Redesigning a minibinder against a DUF4806 protein

The target is a DUF4806 domain-containing protein from Cyprininae.

Target sequence: MYSTAAQVHILSLLEHIKQQQDQLVAKVNHLSSRVLNTSTPQEPECPECIQLPIESLEAVDELEAFLKDAANAAAKQRMISSLATIGGQDVKRVAWNILSRMFTEEVAKAISWKGANGKRAFGHMSSKTLLYRAVRANGVCRTATDTDIQRYAIRWFNLAADRGAARRRLTNRSNQAEADD

Starting binder: SIKRELETTLANIEKLAGYIKEVAEKVKEVGSPEQEAQAKEFERENDELMKQARDLMEEYLAQ

Here is the predicted structure of the unmutated complex.
Amino acid sequence: MYSTAAQVHILSLLEHIKQQQDQLVAKVNHLSSRVLNTSTPQEPECPECIQLPIESLEAVDELEAFLKDAANAAAKQRMISSLATIGGQDVKRVAWNILSRMFTEEVAKAISWKGANGKRAFGHMSSKTLLYRAVRANGVCRTATDTDIQRYAIRWFNLAADRGAARRRLTNRSNQAEADD
Amino acid sequence: SIKRELETTLANIEKLAGYIKEVAEKVKEVGSPEQEAQAKEFERENDELMKQARDLMEEYLAQ
């Protein structure tokens, strides 16, 4: 009964509203990212246990021990809840923002999914489960599959190695001959 | 169809509105006063967009 022309007009107005909403989502994601990057009084952090981001392989081992210890269940849940505040437009952005909060770039270069070439195997770590829980605790990502999150994590660790190589090239080029990966 | 497109677009708008509210609540809980003020403004903008979307759907359904 409603005319096709009127329905098309309403649809175009609704799509305009969605476009404005997409812009608002981007602003919200940016704000959420800054809250985490400034990382000050959103604590309490787990004060005597784990500081994020993890800055060394020794600290990776401490995080793993912390996550495996049942006595830390309440602190673990608080860490999950804190990481879940990290925003993103989609599962990839949320997962990558969480990973960037968890690990420095230097540590990320020493991790890969399978642990090839002497790297730590993220796929066997309790930190993987932490990532999965934090991502799915984010509302946009509630239905994210393990496979999706795994795919994004693999790419993030792989890019960390590339970023490390690029950083070394930039450092050497600014002062010396090219240093390649 | 146009009806299906309308329903799909509205569903997406409602889903993203829920996301905005969830993130804004988290920011208000742990953010600085300035960040909290920004989150409240984003919630206000979200509420206005949702009002406009619902008014449009009411107009459509009133046919």

All structures and binding outcomes here are computed by a model rather than measured.

1. Q: The starting binder is the first parent. Its E22 forms a salt bridge with target R142, its F42 rests against target L24, K27, V28 and L31, and its A53 touches target I17. What does E22D/F42Q/A53N do? A: The variant underperforms the parent by a wide margin in silico. The model cannot place it reliably, so its contacts are unknown. Putting polar side chains against a largely hydrophobic surface is a plausible cause, though the shorter acid at position 22 may share the blame.

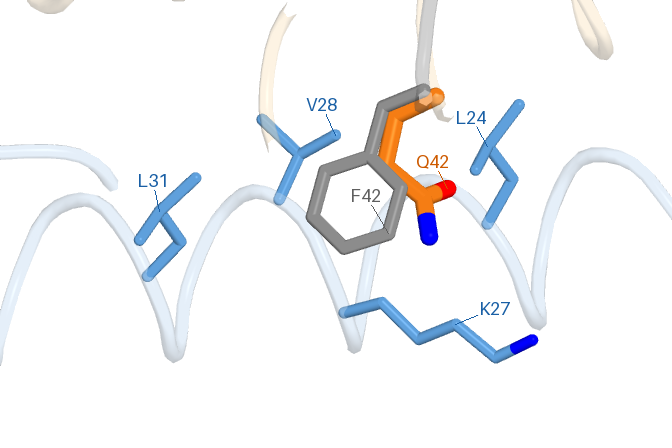
F42Q on the parent's pose beside target L24, K27, V28 and L31, with the old side chain gray, the new one orange and target residues blue. These views use one predicted model apiece and draw its polar contacts as dashes; a bond that most other predictions lack is treated as absent in the text.

2. Q: On the binder's first helix, I20 touches target L24 and V25. On its second, Q35 meets target L31 and V35, and L49 meets target I17, Q20 and Q21. How does I20K/Q35L/L49Y fare? A: In silico it underperforms heavily, again without a trustworthy pose. Lysine would bring a charge among nonpolar side chains, and tyrosine might crowd the site that leucine fills, but this step cannot separate the replacements.

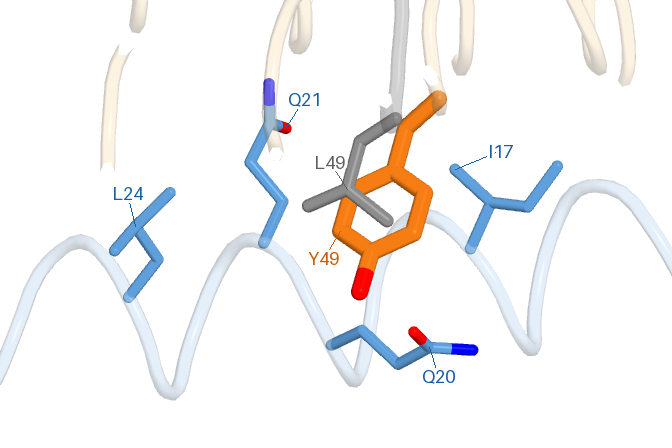
L49Y on the parent's pose, with target I17, Q20, Q21 and L24.

3. Q: Binder I13 contacts target L14, K18 and Q21, binder Q35 lies against target L31 and V35, and the terminal Q63 touches target Y2. What comes of the aromatic replacements I13W/Q35W/Q63F? A: The variant performs about as well as the parent in silico and is not kept. W13 adds target I17, W35 reaches target R34 and T38, and F63 moves to target A6 and Q7. Meanwhile binder I2 and E5 lose their packing, which may offset what the rings add.

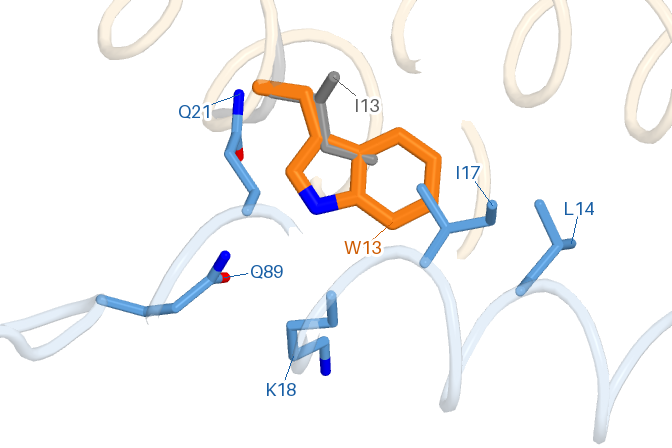
I13W on the variant's pose, with target L14, I17, K18, Q21 and Q89.

4. Q: Binder N12, on the first helix, only grazes target K18 and Q21. What is the effect of N12S? A: The variant matches the parent in silico, more or less, and the starting design stays. Serine brushes the same residues just as lightly. In this pose, position 12 seems too loosely engaged for the choice between these small polar side chains to matter.

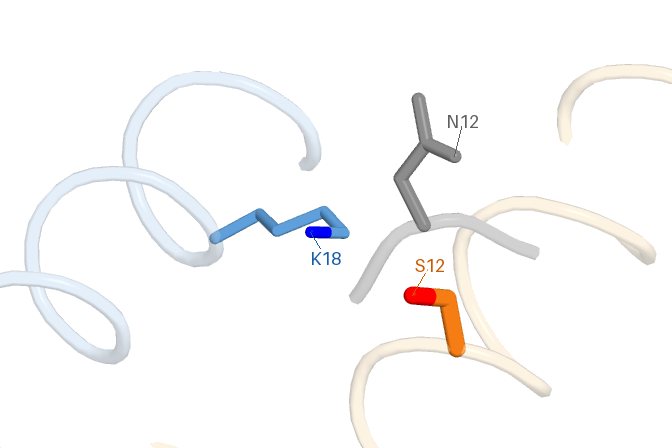
N12S beside target K18.

5. Q: Binder I20 sits against target L24 and V25, binder E45 against target L24, and binder Y60 against target Y2, Q7 and I10. Where does I20M/E45L/Y60F lead? A: It outperforms the parent in silico and becomes the new parent, carrying all three replacements forward. M20 touches target L24 and V28, L45 stays on L24, and F60 keeps only I10. Elsewhere, binder E5 leaves the like-charged target E15 and forms a salt bridge with target K18. A more hydrophobic setting for L24 and better charge pairing could both help, though no one replacement can be credited yet.

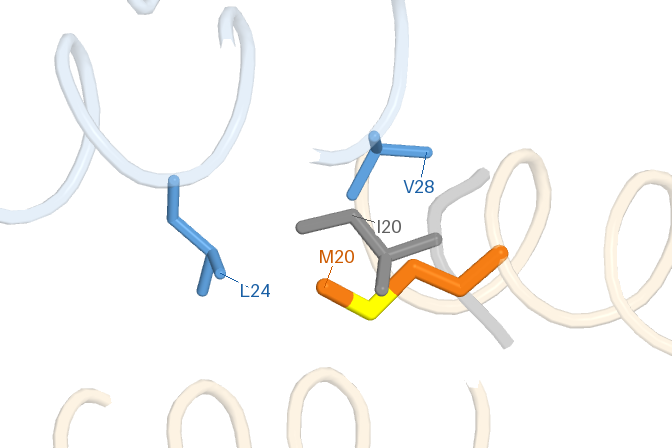
I20M on the variant's pose, with target L24 and V28.

6. Q: In this parent, binder I2 touches target Q7 and L11, binder N12 has a backbone hydrogen bond with target Q21, and binder F42 still covers target L24, K27, V28 and L31. What happens with I2V/N12T/F42I? A: The result underperforms sharply in silico, and no dependable pose emerges. Isoleucine probably cannot cover the surface that the phenylalanine ring does. All three new residues also branch at the beta carbon, which tends to suit helices less well, so the cause remains open.

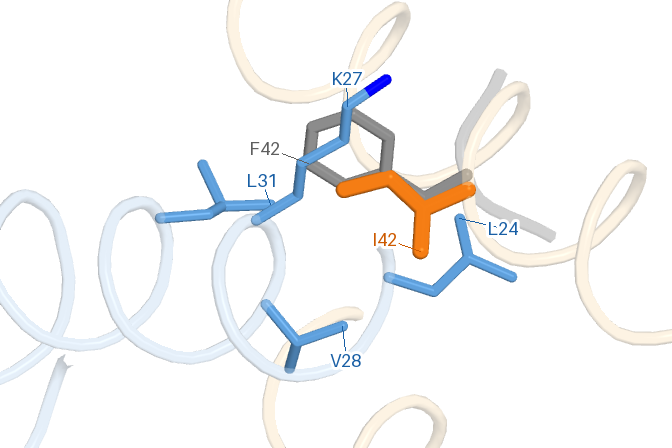
F42I with target L24, K27, V28 and L31.

7. Q: Binder E5, near the start of the first helix, forms the salt bridge with target K18. How does E5N compare? A: This replacement underperforms in silico. N5 still hydrogen-bonds to target K18 and also touches target L14, but it is shorter and uncharged. Since nothing else is replaced, the comparison suggests that a neutral hydrogen bond is a poor substitute for the charge pair.

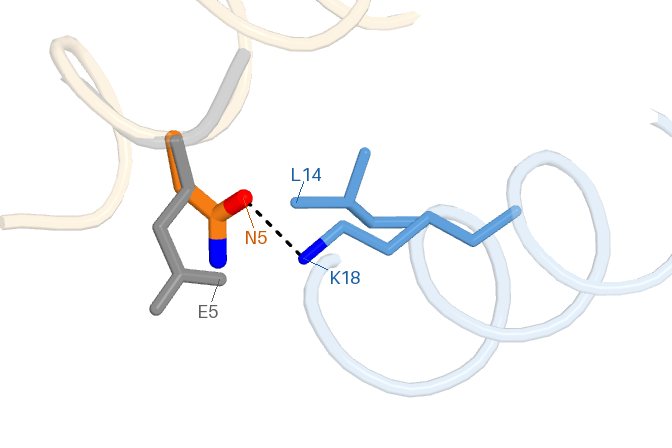
E5N with target L14 and K18.

8. Q: Binder E5 pairs with target K18, binder V23 touches target V28, L31 and S32, and binder F42 spans the patch from target L24 to L31. What does E5A/V23I/F42H bring? A: In silico, the variant underperforms the parent. A5 cannot form a salt bridge and only skims target L14, while I23 loses target V28. H42 keeps the partners of F42, so a flat ring seems to fit here, although histidine is more polar. The missing charge pair is a likely contributor, as in step 7.

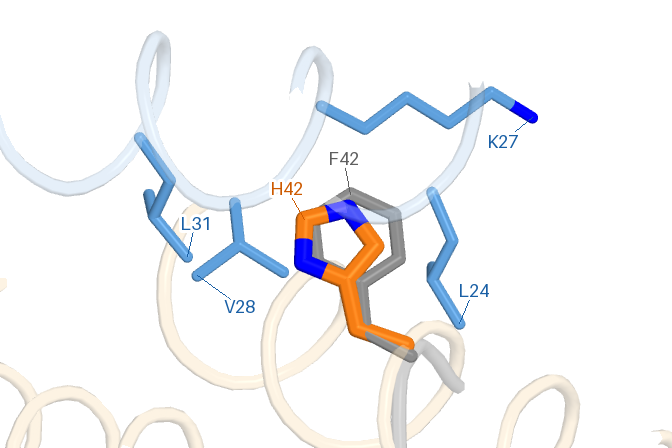
F42H with target L24, K27, V28 and L31.

9. Q: Binder L45, on the second helix, leans on target L24. What follows from L45E, which restores the starting residue? A: The variant underperforms by a large margin in silico. E45 still touches L24, but binder E5, N12 and K15 lose their polar links to target K18, Q21 and V140, respectively. A charged group is probably a worse neighbor for L24 than leucine is, and the effect seems to spread to the other helix. This supports a real role for E45L in step 5.

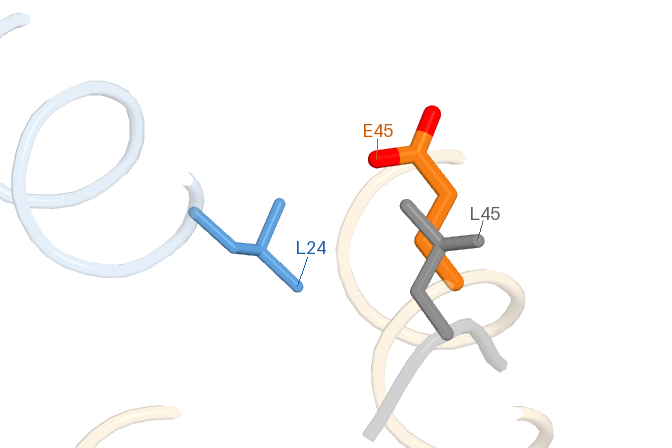
L45E on the variant's pose, beside target L24.

10. Q: Binder M20, F42 and L45 all contact target L24. M20 also reaches target V28, and F42 reaches target K27, V28 and L31. How does M20I/F42I/L45E turn out? A: It underperforms badly in silico. I20 trades target V28 for V25, and I42 retains only K27 and V28. E45 gains a salt bridge with target K27, while binder E5 loses its own with target K18. The new charge pair apparently cannot make up for thinner hydrophobic cover around L24 and L31.

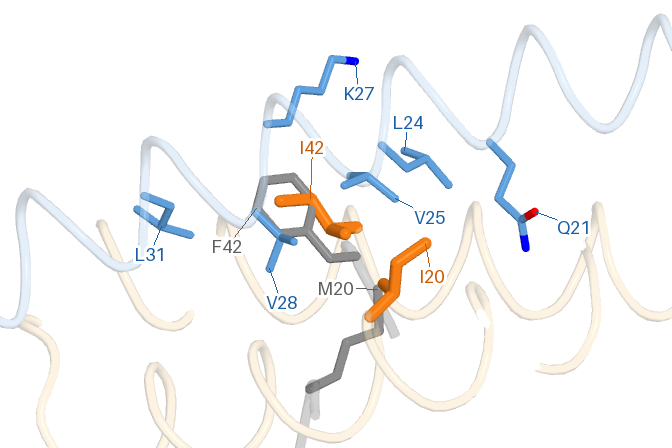
F42I and M20I with target Q21, L24, V25, K27, V28 and L31.

11. Q: Binder Y19, on the first helix, lies against target V28 and the loop residues G139 and V140, and hydrogen-bonds to target N29. What does Y19E do? A: This single replacement underperforms severely in silico, leaving the model unsure where the binder sits. Tyrosine offers a broad ring for packing between the target's helix and loop, together with a polar tip. Glutamate can accept hydrogen bonds, but it lacks the ring and adds a charge, which likely explains the loss.

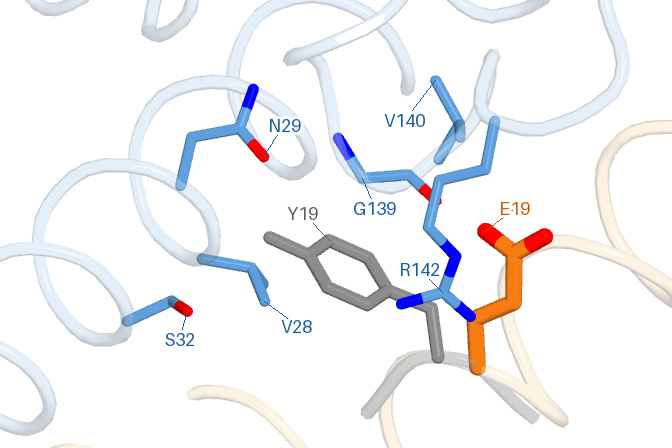
Y19E on the parent's pose, with target V28, N29, S32, G139, V140 and R142.

12. Q: Binder M20 rests on target L24 and V28. How does M20I fare on its own? A: The return to isoleucine underperforms in silico. I20 touches both residues and adds target V25, yet the links from binder E5 to target K18 and from binder N12 to target Q21 disappear. Flexible, unbranched methionine may let the first helix settle in a way that isoleucine does not. Touching more residues is no guarantee of a better predicted fit.

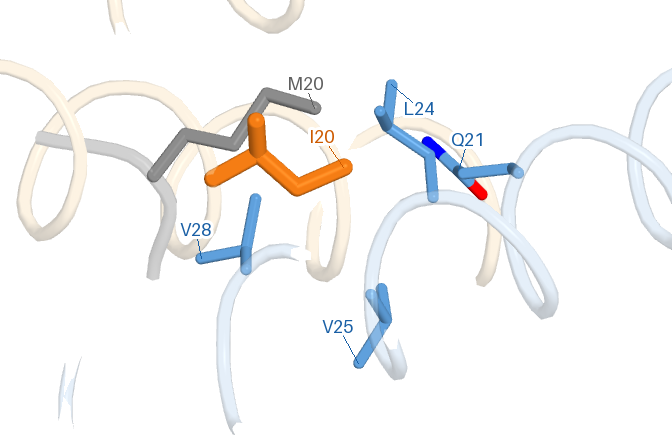
M20I on the variant's pose, with target Q21, L24, V25 and V28.

13. Q: Binder K15 touches target V140 and hydrogen-bonds to its backbone, binder Y19 contacts target V28, N29, G139 and V140, and binder F60 touches target I10. What comes of K15R/Y19R/F60Y? A: In silico it underperforms the parent greatly. The binder shifts, none of the new residues holds a consistent contact, and binder E22 loses its salt bridge with target R142. Given step 11, losing the ring at position 19 is the leading suspect. Added arginine near R142 might also be repelled.

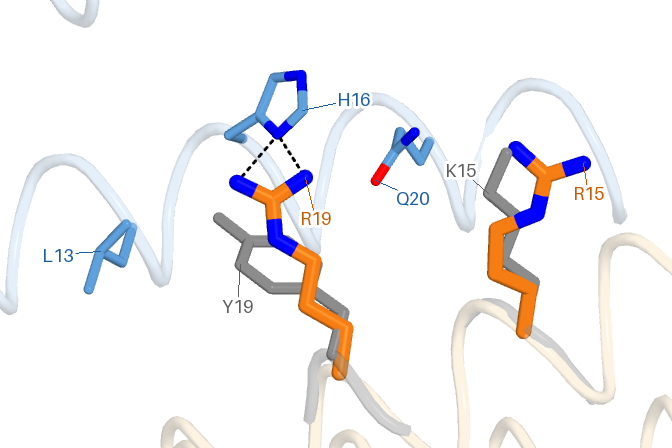
Y19R and K15R on the variant's pose, with target L13, H16 and Q20.

14. Q: Binder I2 contacts target Q7 and L11, binder L45 contacts target L24, and binder A53 lies just within reach of target I17. What is the outcome of I2T/L45I/A53W? A: The combination underperforms in silico. T2 has no lasting contact, I45 stays on L24, and W53 packs against target L14 and I17. Losing the hydrophobic contact at the binder's N-terminus may outweigh what tryptophan adds, but the other replacements could be costly themselves.

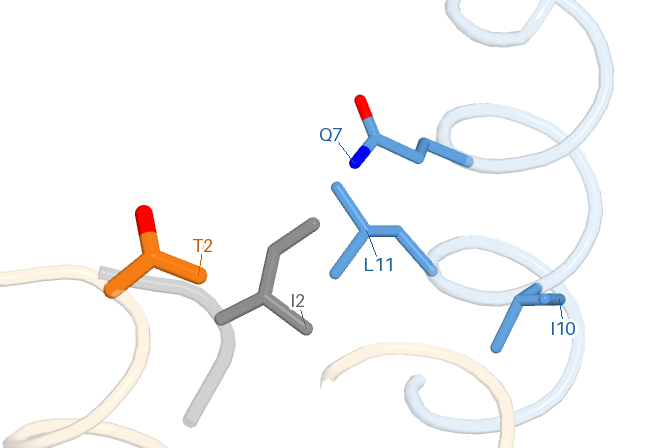
I2T with target Q7, I10 and L11.

15. Q: Binder N12 has a backbone hydrogen bond with target Q21 in the present parent. What does N12S do in this setting? A: It outperforms the parent in silico and is carried forward in a new parent. S12 hydrogen-bonds to target Q21 and to Q89, a loop residue that it also packs against. Binder T9 gains a hydrogen bond to Q89 too. The small hydroxyl side chain probably lets this loop approach. The same replacement made no appreciable difference in step 4, so its value appears to depend on the changes from step 5.

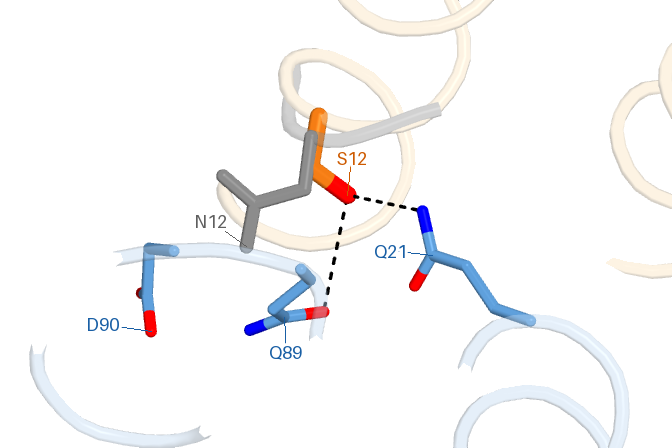
N12S with target Q21, Q89 and D90.

16. Q: On the binder's second helix, Q38 makes only glancing contact with target L31, while L45 and N46 both touch target L24. How does Q38M/L45E/N46A compare? A: The parent holds its place, as the variant underperforms in silico. M38 gets no firmer hold on L31, A46 hardly reaches L24, and binder E59 loses a hydrogen bond to target H9. E45 again pairs with target K27, but reduced nonpolar cover of L24 probably matters more.

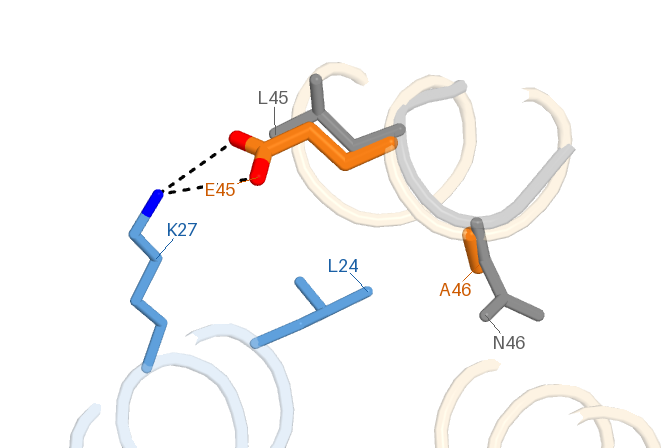
L45E and N46A with target L24 and K27.

17. Q: Binder L6 touches target L14, binder Q52 touches target I17, and binder L56 spans target I10, L13, L14 and I17. What happens with L6A/Q52N/L56I? A: The variant underperforms by far in silico. A6 and N52 scarcely reach the target, and I56 loses I10. The polar links from binder E5, T9 and S12 to target K18, Q89 and Q21, respectively, also go. Shortening or reshaping these side chains together probably loosens the packing that keeps those polar groups aligned.

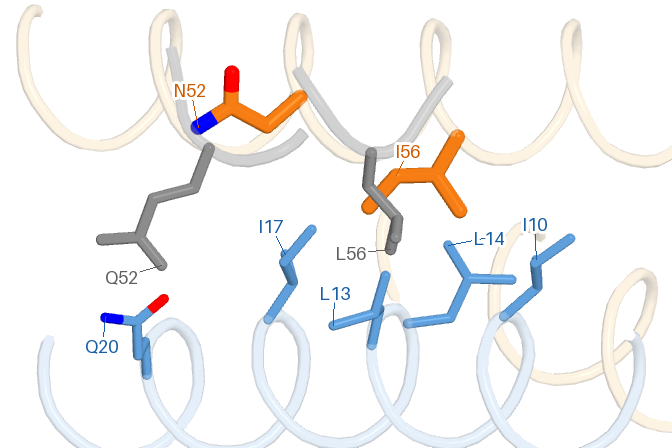
L56I and Q52N with target I10, L13, L14, I17 and Q20.

18. Q: Binder L49, midway along the second helix, packs against target Q20 and Q21. What is the effect of L49V? A: In silico, the replacement underperforms steeply. V49 reaches only Q21, the binder moves, and the same polar links break as in step 17. Valine is hydrophobic too, so the likely problem is its shorter, branched shape. Leucine may act as a spacer that sets how the binder lies on the target helix.

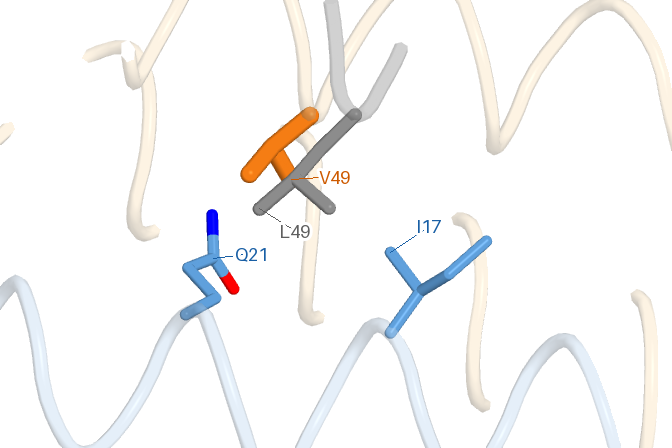
L49V on the variant's pose, with target I17 and Q21.

The best design overall comes from step 15 and carries N12S/I20M/E45L/Y60F. It far outperforms the starting binder in silico, and the model is confident in its interface.

Final binder: SIKRELETTLASIEKLAGYMKEVAEKVKEVGSPEQEAQAKEFERLNDELMKQARDLMEEFLAQ

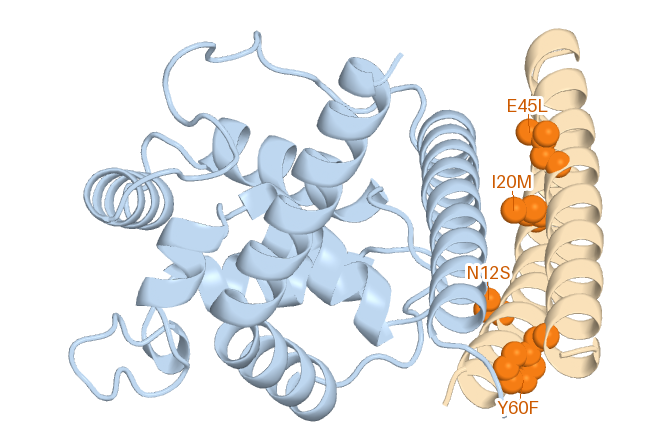
The whole final complex, with the target pale blue, the binder pale orange and side chains that differ from the start as orange spheres.

The predictions favor a binder whose two helices cover the hydrophobic stripe running from target I10 to L31. Around target L24 and V28, they prefer methionine to isoleucine at binder position 20 and leucine to glutamate at 45. Binder Y19 appears essential for joining target V28 and N29 to the loop at V140, and position 49 favors leucine's reach. Binder F42 also looks worth keeping, as do I2, L6 and L56 toward the other end of the stripe, although these were only replaced in combinations. The separate value of F60 is unresolved.

Along the edges, the predictions favor an acid at binder position 5 facing target K18 and, once the packing is in place, serine at 12 beside target Q21 and Q89. Binder E22 supplies a further modelled salt bridge, to target R142. The changes to avoid are charged residues at binder positions 19 and 45, even when one offers a new salt bridge, and shorter or beta-branched substitutes for the main packing residues. Extra aromatic bulk brings no predicted gain in the combinations tried.